User: The target is the uncharacterized Aquifex aeolicus protein aq_142: MRNKVLIVLAVIAGALILKSCGEPYSGAKETVGEFMEEIAEGEGRDAIKYLYPAYRDELAKNFKLPVQFTEMKPSEVLACVLSTMGRNIDEVEIKKAIAVNPNTANVVVKVEDKEGIEKFFSFTVVKEGDKWYIAKIEKYIPQVGR

The starting antibody Fv is: VH: QVQLQESGPGLVKPSETLSLTCTVSGFSYFFYYWHWVRQAPGKGLEWLGVITRKGRTIYNTPFTSRLTISVDTSKNQFSLKLSSVTAADTAVYYCARQEGNKFQHWGQGTLVTVSS VL: EIVLTQSPDFQSVTPKEKVTITCRASQSVSSDLHWYQQKPDQSPKLLIKHAKRLHSGIPSRFSGSGSGTDFTLTINSLEAEDAATYYCQQLYKYPATFGQGTKLEIK

Here is the predicted structure of the unmutated complex.
């Protein structure tokens, strides 16, 4: 081993060590998993904390409640709706994370309800600082085998 | 595929602490809802307790003074410690993952014998 | 605590016959009652979830019924590999509980 080869190998090994210190997109998967678990447990107030603020506001606008709930904040409305929807969730499986860039991933999730109906969703998850937030949730259509 | 594996000493002396670890592999970001269940030889299944993803524990009443369940998220591991063991604690110990209100994934089980 | 009582404790059965196992809960668990099969030296395996739904990969000869406090597991045409101990389970309320088990043997 010559000096230049040893230096190059040390730099490569150092980069590999730094790269392997954290699983790629493990934070994105964890964020989606924790969000889904909070919903399934009826903890909508904790679940909304995983949503990117602008997306949280967007979702809250899509729900209309009876007049007796008109004094609730939009975030409280959303938390209530998510808690209610979560009652029927039976199983959640994270299928994969699709890289978009170092700070953005699409996380594909299968959700099975208590009646056995399966639906797939793609979560756009963005990293800000040390935290991942859900920026969008949309229906996902698997390419092979629904 | 989520896979679970219990590990730890198979033999523990009376009055000592039984210590087991459950290692989780696969897509495991939901494993914080880990249960410990045991089965004495020739007997039925006995639920011991659970740890949630926020670190909150719920223990079955007979075990509240002796049982500690903990989690190490960096290692994808959950641990059980049962103090002051007697022969009555001889059992196969299982870790299990909760999905809904049921246990869909189980470890292989590990026999722990309490004997001098 | 919700106590689950199974019946019978033991049954010796001829292949191809119908087997019925019951589980009674001391208070309502709605439909959150689940059935497991355990063969000797193996971990429990989920068979029936939410009282009535077959878990993926479970043969159609297994079926479940019931709601509230009274639940039934049925094996419509017993196979030799069905010799095992069967447990019902709830986590409708903590603590999680299991029935005492029903052991099936082949004559």
């Amino acid at each position: 081993m010559r000096n230049k080869v040893l230096i190059v190998l040390a730099v490569i090994a150092g980069a590999l060590i730094l790269k392997s210190c954290g699983e790629p997109y493990s934070g994105a998967k964890e964020t989606v998993g924790e969000f889904m678990e909070e919903i399934a447990e009826g903890e909508g107030r904790d679940a909304i904390k995983y949503l990117y603020p602008a997306y949280r506001d967007e979702l809250a606008k899509n729900f209309k409640l009876p007049v007796q709930f008109t004094e609730m904040k939009p975030s409280e409305v959303l938390a209530c709706v998510l808690s209610t929807m979560g009652r029927n969730i039976d199983e959640v499986e994270i299928k994969k994370a699709i890289a978009v860039n170092p700070n953005t991933a699409n996380v594909v999730v299968k959700v099975e309800d208590k009646e056995g109906i399966e639906k797939f969703f793609s979560f756009t998850v963005v990293k800000e600082g040390d935290k991942w937030y859900i920026a969008k949730i949309e229906k996902y259509i698997p390419q092979v085998g629904r | 595929q989520v896979q679970l594996q219990e590990s730890g000493p198979g033999l523990v002396k009376p009055s000592e602490t039984l210590s087991l670890t459950c290692t989780v592999s696969g897509f495991s970001y939901f494993f914080y809802y880990w249960h410990w269940v045991r089965q004495a030889p020739g007997k039925g299944l006995e639920w011991l307790g659970v740890i949630t993803r926020k670190g909150r524990t719920i223990y079955n009443t007979p075990f509240t003074s002796r049982l500690t369940i903990s989690v190490d998220t960096s290692k994808n591991q959950f641990s059980l410690k049962l103090s002051s063991v007697t022969a009555a604690d001889t059992a196969v110990y299982y870790c299990a993952r909760q999905e809904g209100n049921k246990f869909q994934h189980w470890g292989q089980g590990t026999l722990v014998t309490v004997s001098s | 605590e919700i106590v689950l009582t199974q019946s019978p404790d033991f049954q010796s059965v001829t292949p191809k016959e119908k087997v019925t196992i019951t589980c009674r809960a001391s208070q309502s668990v709605s439909s959150d009652l689940h059935w497991y099969q355990q063969k000797p030296d193996q971990s429990p395996k989920l068979l029936i979830k939410h009282a009535k739904r077959l878990h993926s990969g479970i043969p159609s000869r297994f079926s479940g019924s019931g709601s509230g406090t009274d639940f039934t597991l049925t094996i419509n045409s017993l196979e030799a590999e069905d010799a095992a101990t069967y447990y019902c389970q709830q986590l409708y309320k903590y603590p999680a509980t299991f029935g005492q088990g029903t052991k099936l043997e082949i004559k």

What is the site like?

Advisor: It is strongly acidic, spanning helical E30, E34, E37, E38 and E41, strand residues D90, E91 and E112, and a loop carrying K114 and E115. Every structure and outcome here is a prediction, with no measurement behind it. H: and L: mark the antibody's heavy and light chains, target residues have no prefix, and numbering is sequential along each chain.

User: What does H:F30R/L:H55R do?

Advisor: The starting antibody cannot be placed reliably, so the old contacts of these CDR-H1 and CDR-L2 residues are unknown. The mutant comes out ahead in the prediction and becomes the template for further mutations. H:R30 only grazes E37 and V92, and L:R55 has no stable partner, so general charge attraction may be responsible.

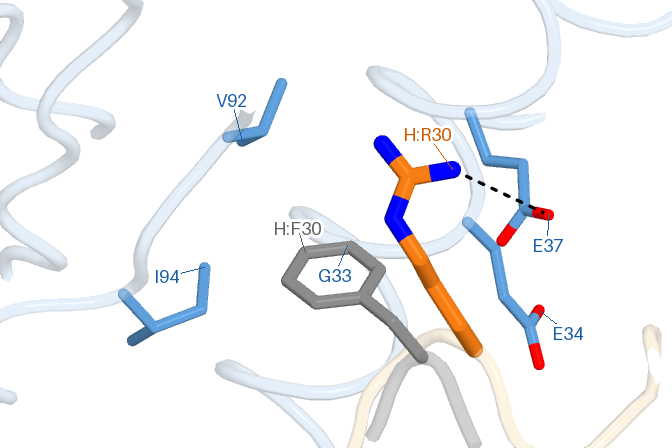
H:F30R is shown with the old side chain gray, the new one orange, and target residues including E37 and V92 blue. Dashes in these pictures mark polar contacts in a single prediction; only those that persist from model to model count as bonds in the text.

User: And H:K54G/H:K102N?

Advisor: H:K54 in CDR-H2 forms salt bridges with E38 and D46, and H:K102 in CDR-H3 with D90 and E91. The change is predicted to be harmful. No reliable pose remains, plausibly because one or both lysines anchor the antibody.

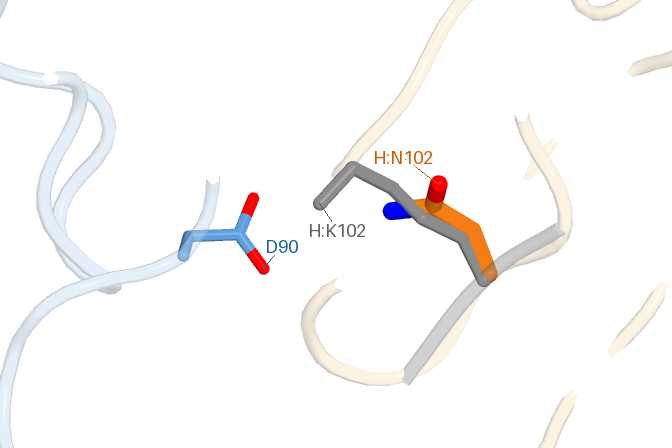
H:K102N appears beside D90, with the old binder laid onto the new pose.

User: What about H:R53H?

Advisor: This CDR-H2 arginine lies against E37 and pairs with both E37 and E38. The modelled interface deteriorates, and the placement becomes uncertain. Histidine, shorter and mostly neutral, probably cannot sustain those salt bridges.

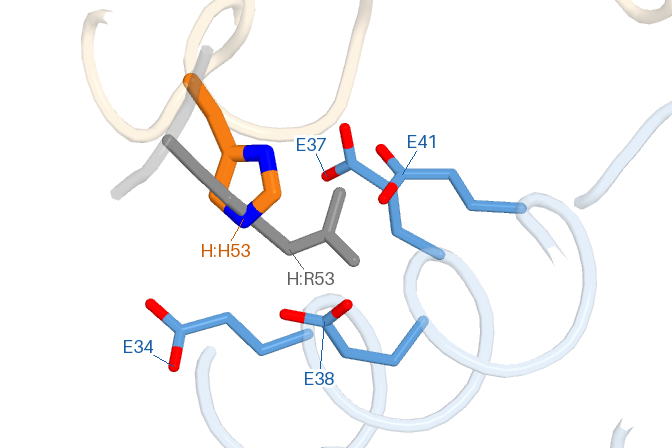
H:R53H is shown with E34, E37, E38 and E41.

User: How does H:R30F/H:R56K/L:R55V fare?

Advisor: H:R30 brushes E37 and V92, while H:R56 in CDR-H2 and L:R55 lack steady contacts. The mutant probably comes out behind in the prediction. It has no dependable pose, and losing positive charge may weaken its attraction to the site.

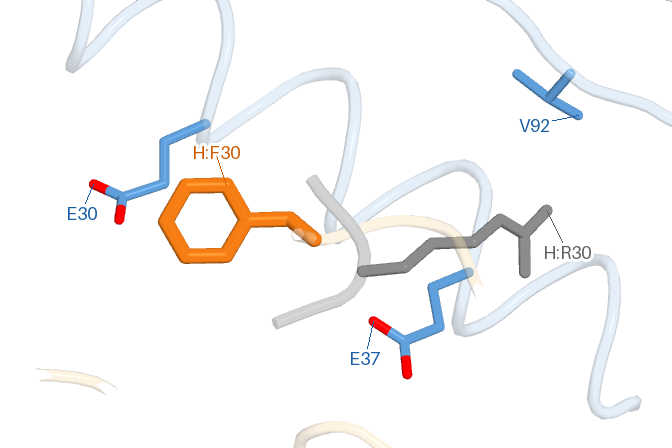
H:R30F is drawn with E30, E37 and V92.

User: And L:D32Q?

Advisor: This CDR-L1 aspartate makes no lasting contact with the target. Replacing it is predicted to be harmful, and the pose is unresolved. The contacts do not explain why.

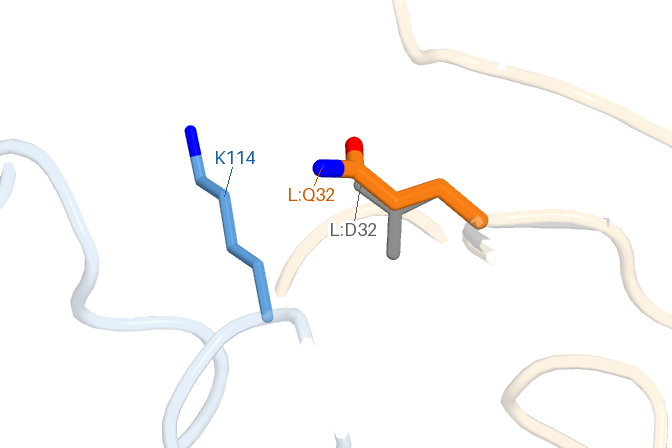
L:D32Q appears with K114, the old binder overlaid on the new pose.

User: What happens with H:Y33H/H:G100K/L:R53N?

Advisor: H:Y33 in CDR-H1 hydrogen-bonds to E41, H:G100 in CDR-H3 skims D90, and L:R53 in CDR-L2 forms salt bridges with D90 and E112. The prediction is about level, so the template stays. In a shifted pose, H:K100 bonds to the backbone of A40, G86 and I89, and L:N53 to that of K114, while H:H33 only grazes E37 and E41. The new bonds may offset the lost ones.

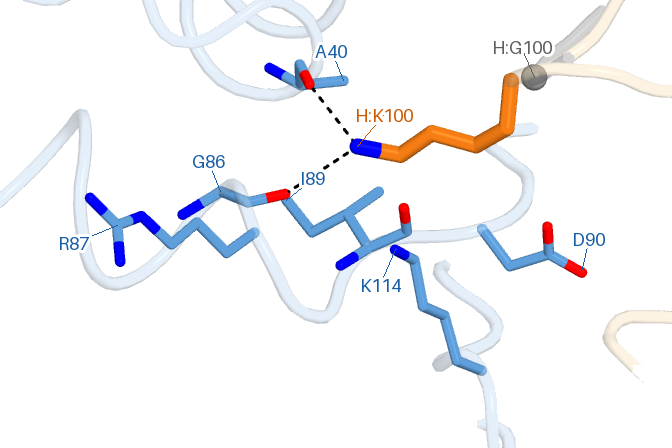
H:G100K is shown among A40, G86, I89, D90 and K114.

User: And H:R30F/H:K102R?

Advisor: H:R30 lightly touches E37 and V92, and H:K102 pairs with D90 and E91. The combination is predicted to be harmless, though it yields no trustworthy pose and is not kept. Arginine preserves the charge at H:102, which may be what that position needs.

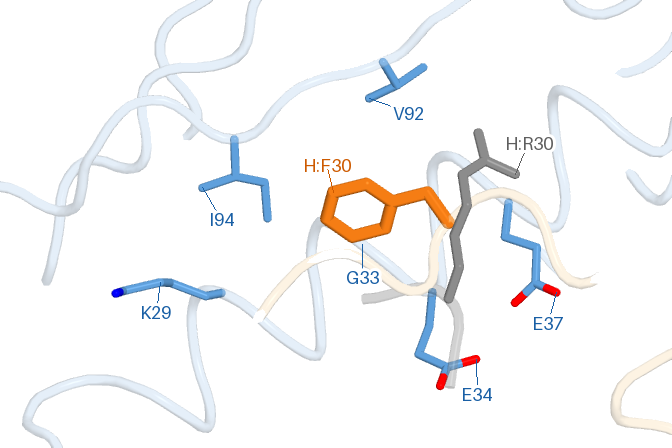
H:R30F appears with K29, E34, E37, V92 and I94.

User: What about H:Y29L/H:R30H?

Advisor: In CDR-H1, H:Y29 rests on I94, beside the lightly engaged H:R30. The mutant comes out roughly even in the prediction, leaving the template unchanged. Its contacts cannot be assigned, but neither old side chain seems essential.

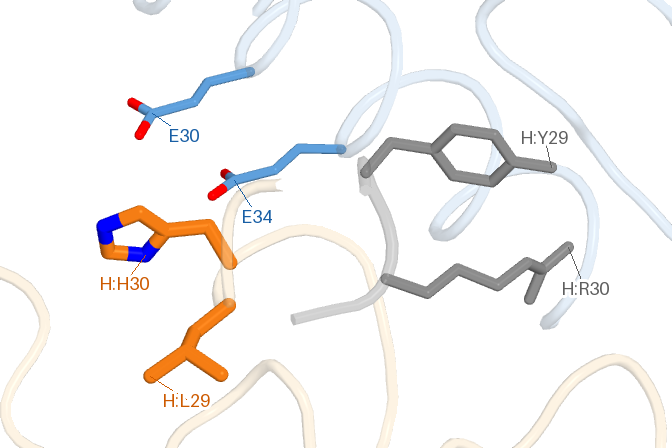
H:Y29L/H:R30H is shown with E30 and E34, the old binder laid onto the new pose.

User: How about H:F31K/H:G100R/H:Q104T?

Advisor: H:F31 in CDR-H1 just reaches E30, while H:G100 and H:Q104 in CDR-H3 graze D90 and E91, respectively. The modelled interface improves, making this the template. H:R100 hydrogen-bonds to the backbone of A40, G86, R87 and I89, despite the like charge of nearby K114. H:K31 and H:T104 make only glancing contacts. As the pose shifts, L:K49 gains a salt bridge with D90, and L:R55 with E91. Added positive charge plausibly helps, but no single mutation can take the credit.

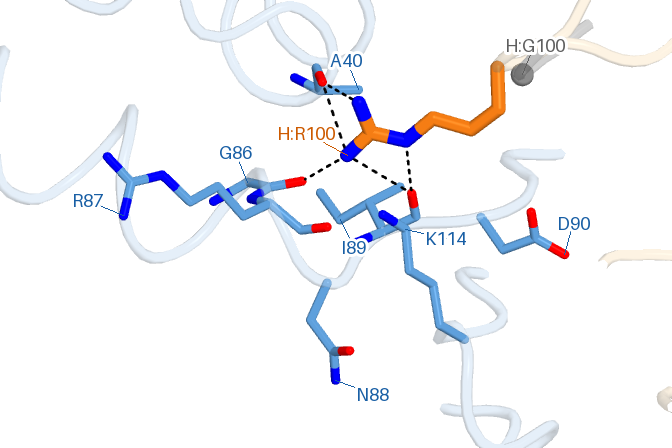
H:G100R is drawn among A40, G86, R87, I89, D90 and K114.

User: And L:S31T/L:R53V?

Advisor: L:S31 in CDR-L1 has no steady partner, while L:R53 now bonds to the K114 backbone and leans on E115. The pair is predicted to be helpful and joins the template. L:T31 remains unengaged and L:V53 still meets E115, while L:K49 gains a hydrogen bond to the D113 backbone and L:S56 to E118. The compact valine may let its neighbours settle closer, though its effect is not isolated.

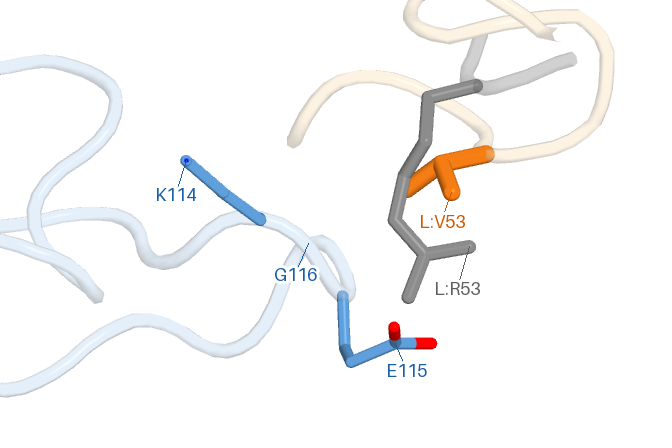
L:R53V appears beside K114, E115 and G116.

User: What does L:V53N/L:S56I do?

Advisor: L:V53 rests on E115, and L:S56, also in CDR-L2, hydrogen-bonds to E118 and, through its backbone, E112. The prediction hardly changes, and the template stands. L:N53 adds a bond to the K114 backbone, while L:I56 lies against E112 and E118 without bonding, perhaps an even trade.

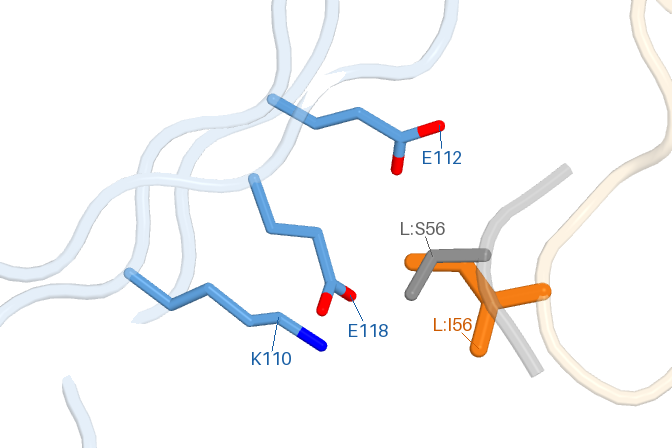
L:S56I is shown with K110, E112 and E118.

User: And H:Y33S?

Advisor: In this template, the tyrosine only brushes E41. Serine comes out ahead in the prediction and is carried forward. It has no stable target contact itself, but H:R100 gains a salt bridge with E37 while releasing the A40 and G86 backbone, and H:K31 meets E34. Removing the ring probably gives these charged neighbours room to reach the helix.

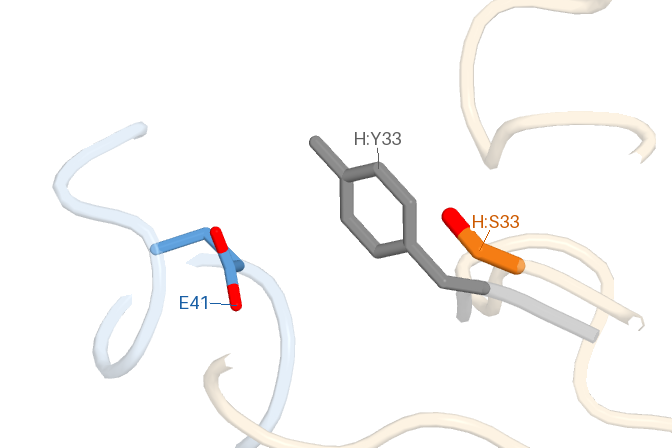
H:Y33S is drawn with E41.

User: What about H:S33Y/H:R100G/L:V53R?

Advisor: H:S33 is unengaged, H:R100 pairs with E37 and E41 and bonds to the D90 backbone, and L:V53 touches E115. With these reversions, the modelled interface deteriorates. The pose moves, H:Y33 presses on E37 and E41, and L:R53 pairs with E112. H:G100 keeps a backbone bond to D90, but H:K31 loses its salt bridge with E38. Restored bulk and lost charge pairing along the helix likely share the blame.

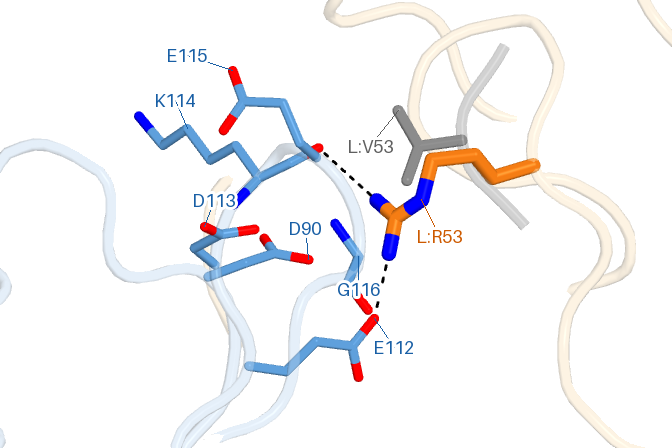
L:V53R appears with D90, E112, K114 and E115.

User: How does H:R30K/L:R55M fare?

Advisor: H:R30 now forms a salt bridge with E30, and L:R55 with E91. The mutations are predicted to be harmless but are not adopted. In a shifted pose, H:K30 pairs with E37 and L:M55 merely skims E91. New packing of H:F27 against target residues L18 and E23 may compensate.

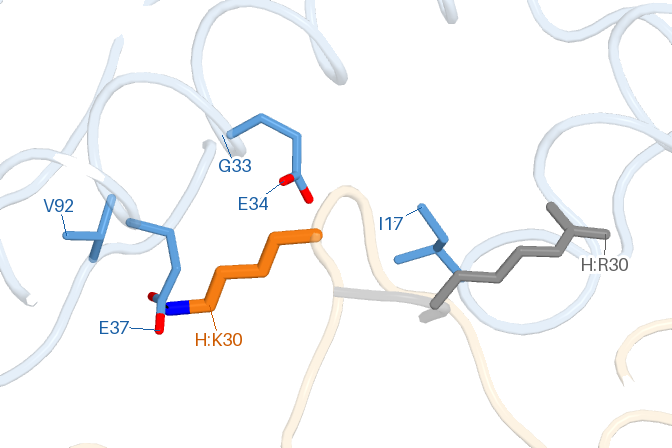
H:R30K is shown with I17, E34 and E37, the old binder overlaid on the new pose.

User: And H:E99K/L:K49E?

Advisor: H:E99 in CDR-H3 bonds to the V92 backbone, close to the like charges of E37 and E91. Framework residue L:K49 forms salt bridges with D90, E91 and E112. The mutant comes out far behind in the prediction, with no credible pose. Glutamate at L:49 would face an acidic cluster, a likely cause, although losing H:E99 may also matter.

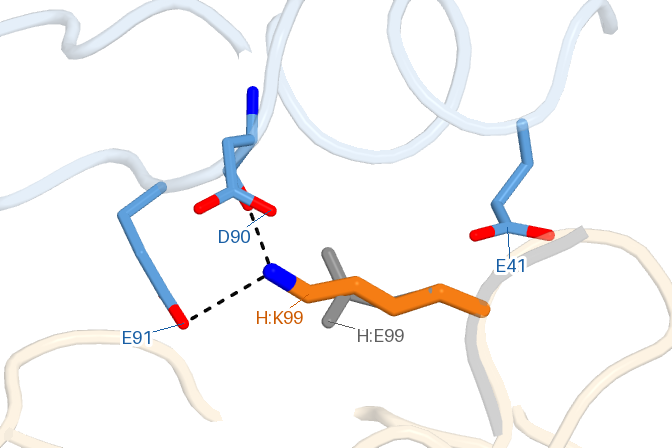
H:E99K appears with E41, D90 and E91, the old binder laid onto the new pose.

User: Which design is best overall?

Advisor: The template carrying H:F30R/H:F31K/H:Y33S/H:G100R/H:Q104T/L:S31T/L:R53V/L:H55R comes out far ahead of the start in the prediction, with a moderately confident interface. Its sequence is: VH: QVQLQESGPGLVKPSETLSLTCTVSGFSYRKYSWHWVRQAPGKGLEWLGVITRKGRTIYNTPFTSRLTISVDTSKNQFSLKLSSVTAADTAVYYCARQERNKFTHWGQGTLVTVSS VL: EIVLTQSPDFQSVTPKEKVTITCRASQSVSTDLHWYQQKPDQSPKLLIKHAKVLRSGIPSRFSGSGSGTDFTLTINSLEAEDAATYYCQQLYKYPATFGQGTKLEIK

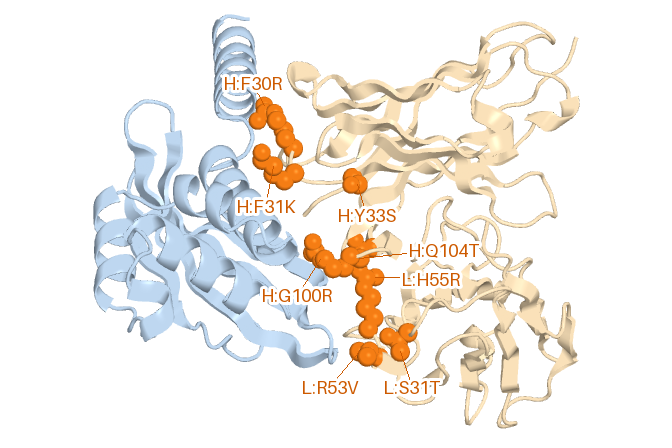
The whole complex shows the target pale blue and the binder pale orange, with side chains that differ from the start as orange spheres.

User: So what does this target want from a binder?

Advisor: The predictions favor long, positive side chains facing both acidic patches. H:K31, H:R53 and H:R100 engage E37, E38 and E41 on the helix, with H:K54 reaching nearby E43, while L:K49 and H:K102 cover the patch of D90, E91 and E112. They also favor a small residue at H:33, and accept valine or asparagine at L:53 in the combinations tried. H:30 and L:55 seem more forgiving.

They argue against histidine at H:53, removing both lysines at H:54 and H:102, and reversing the charges at H:99 and L:49 together. Net charge alone is an incomplete guide, since even against this acidic site they prefer aspartate to glutamine at L:32.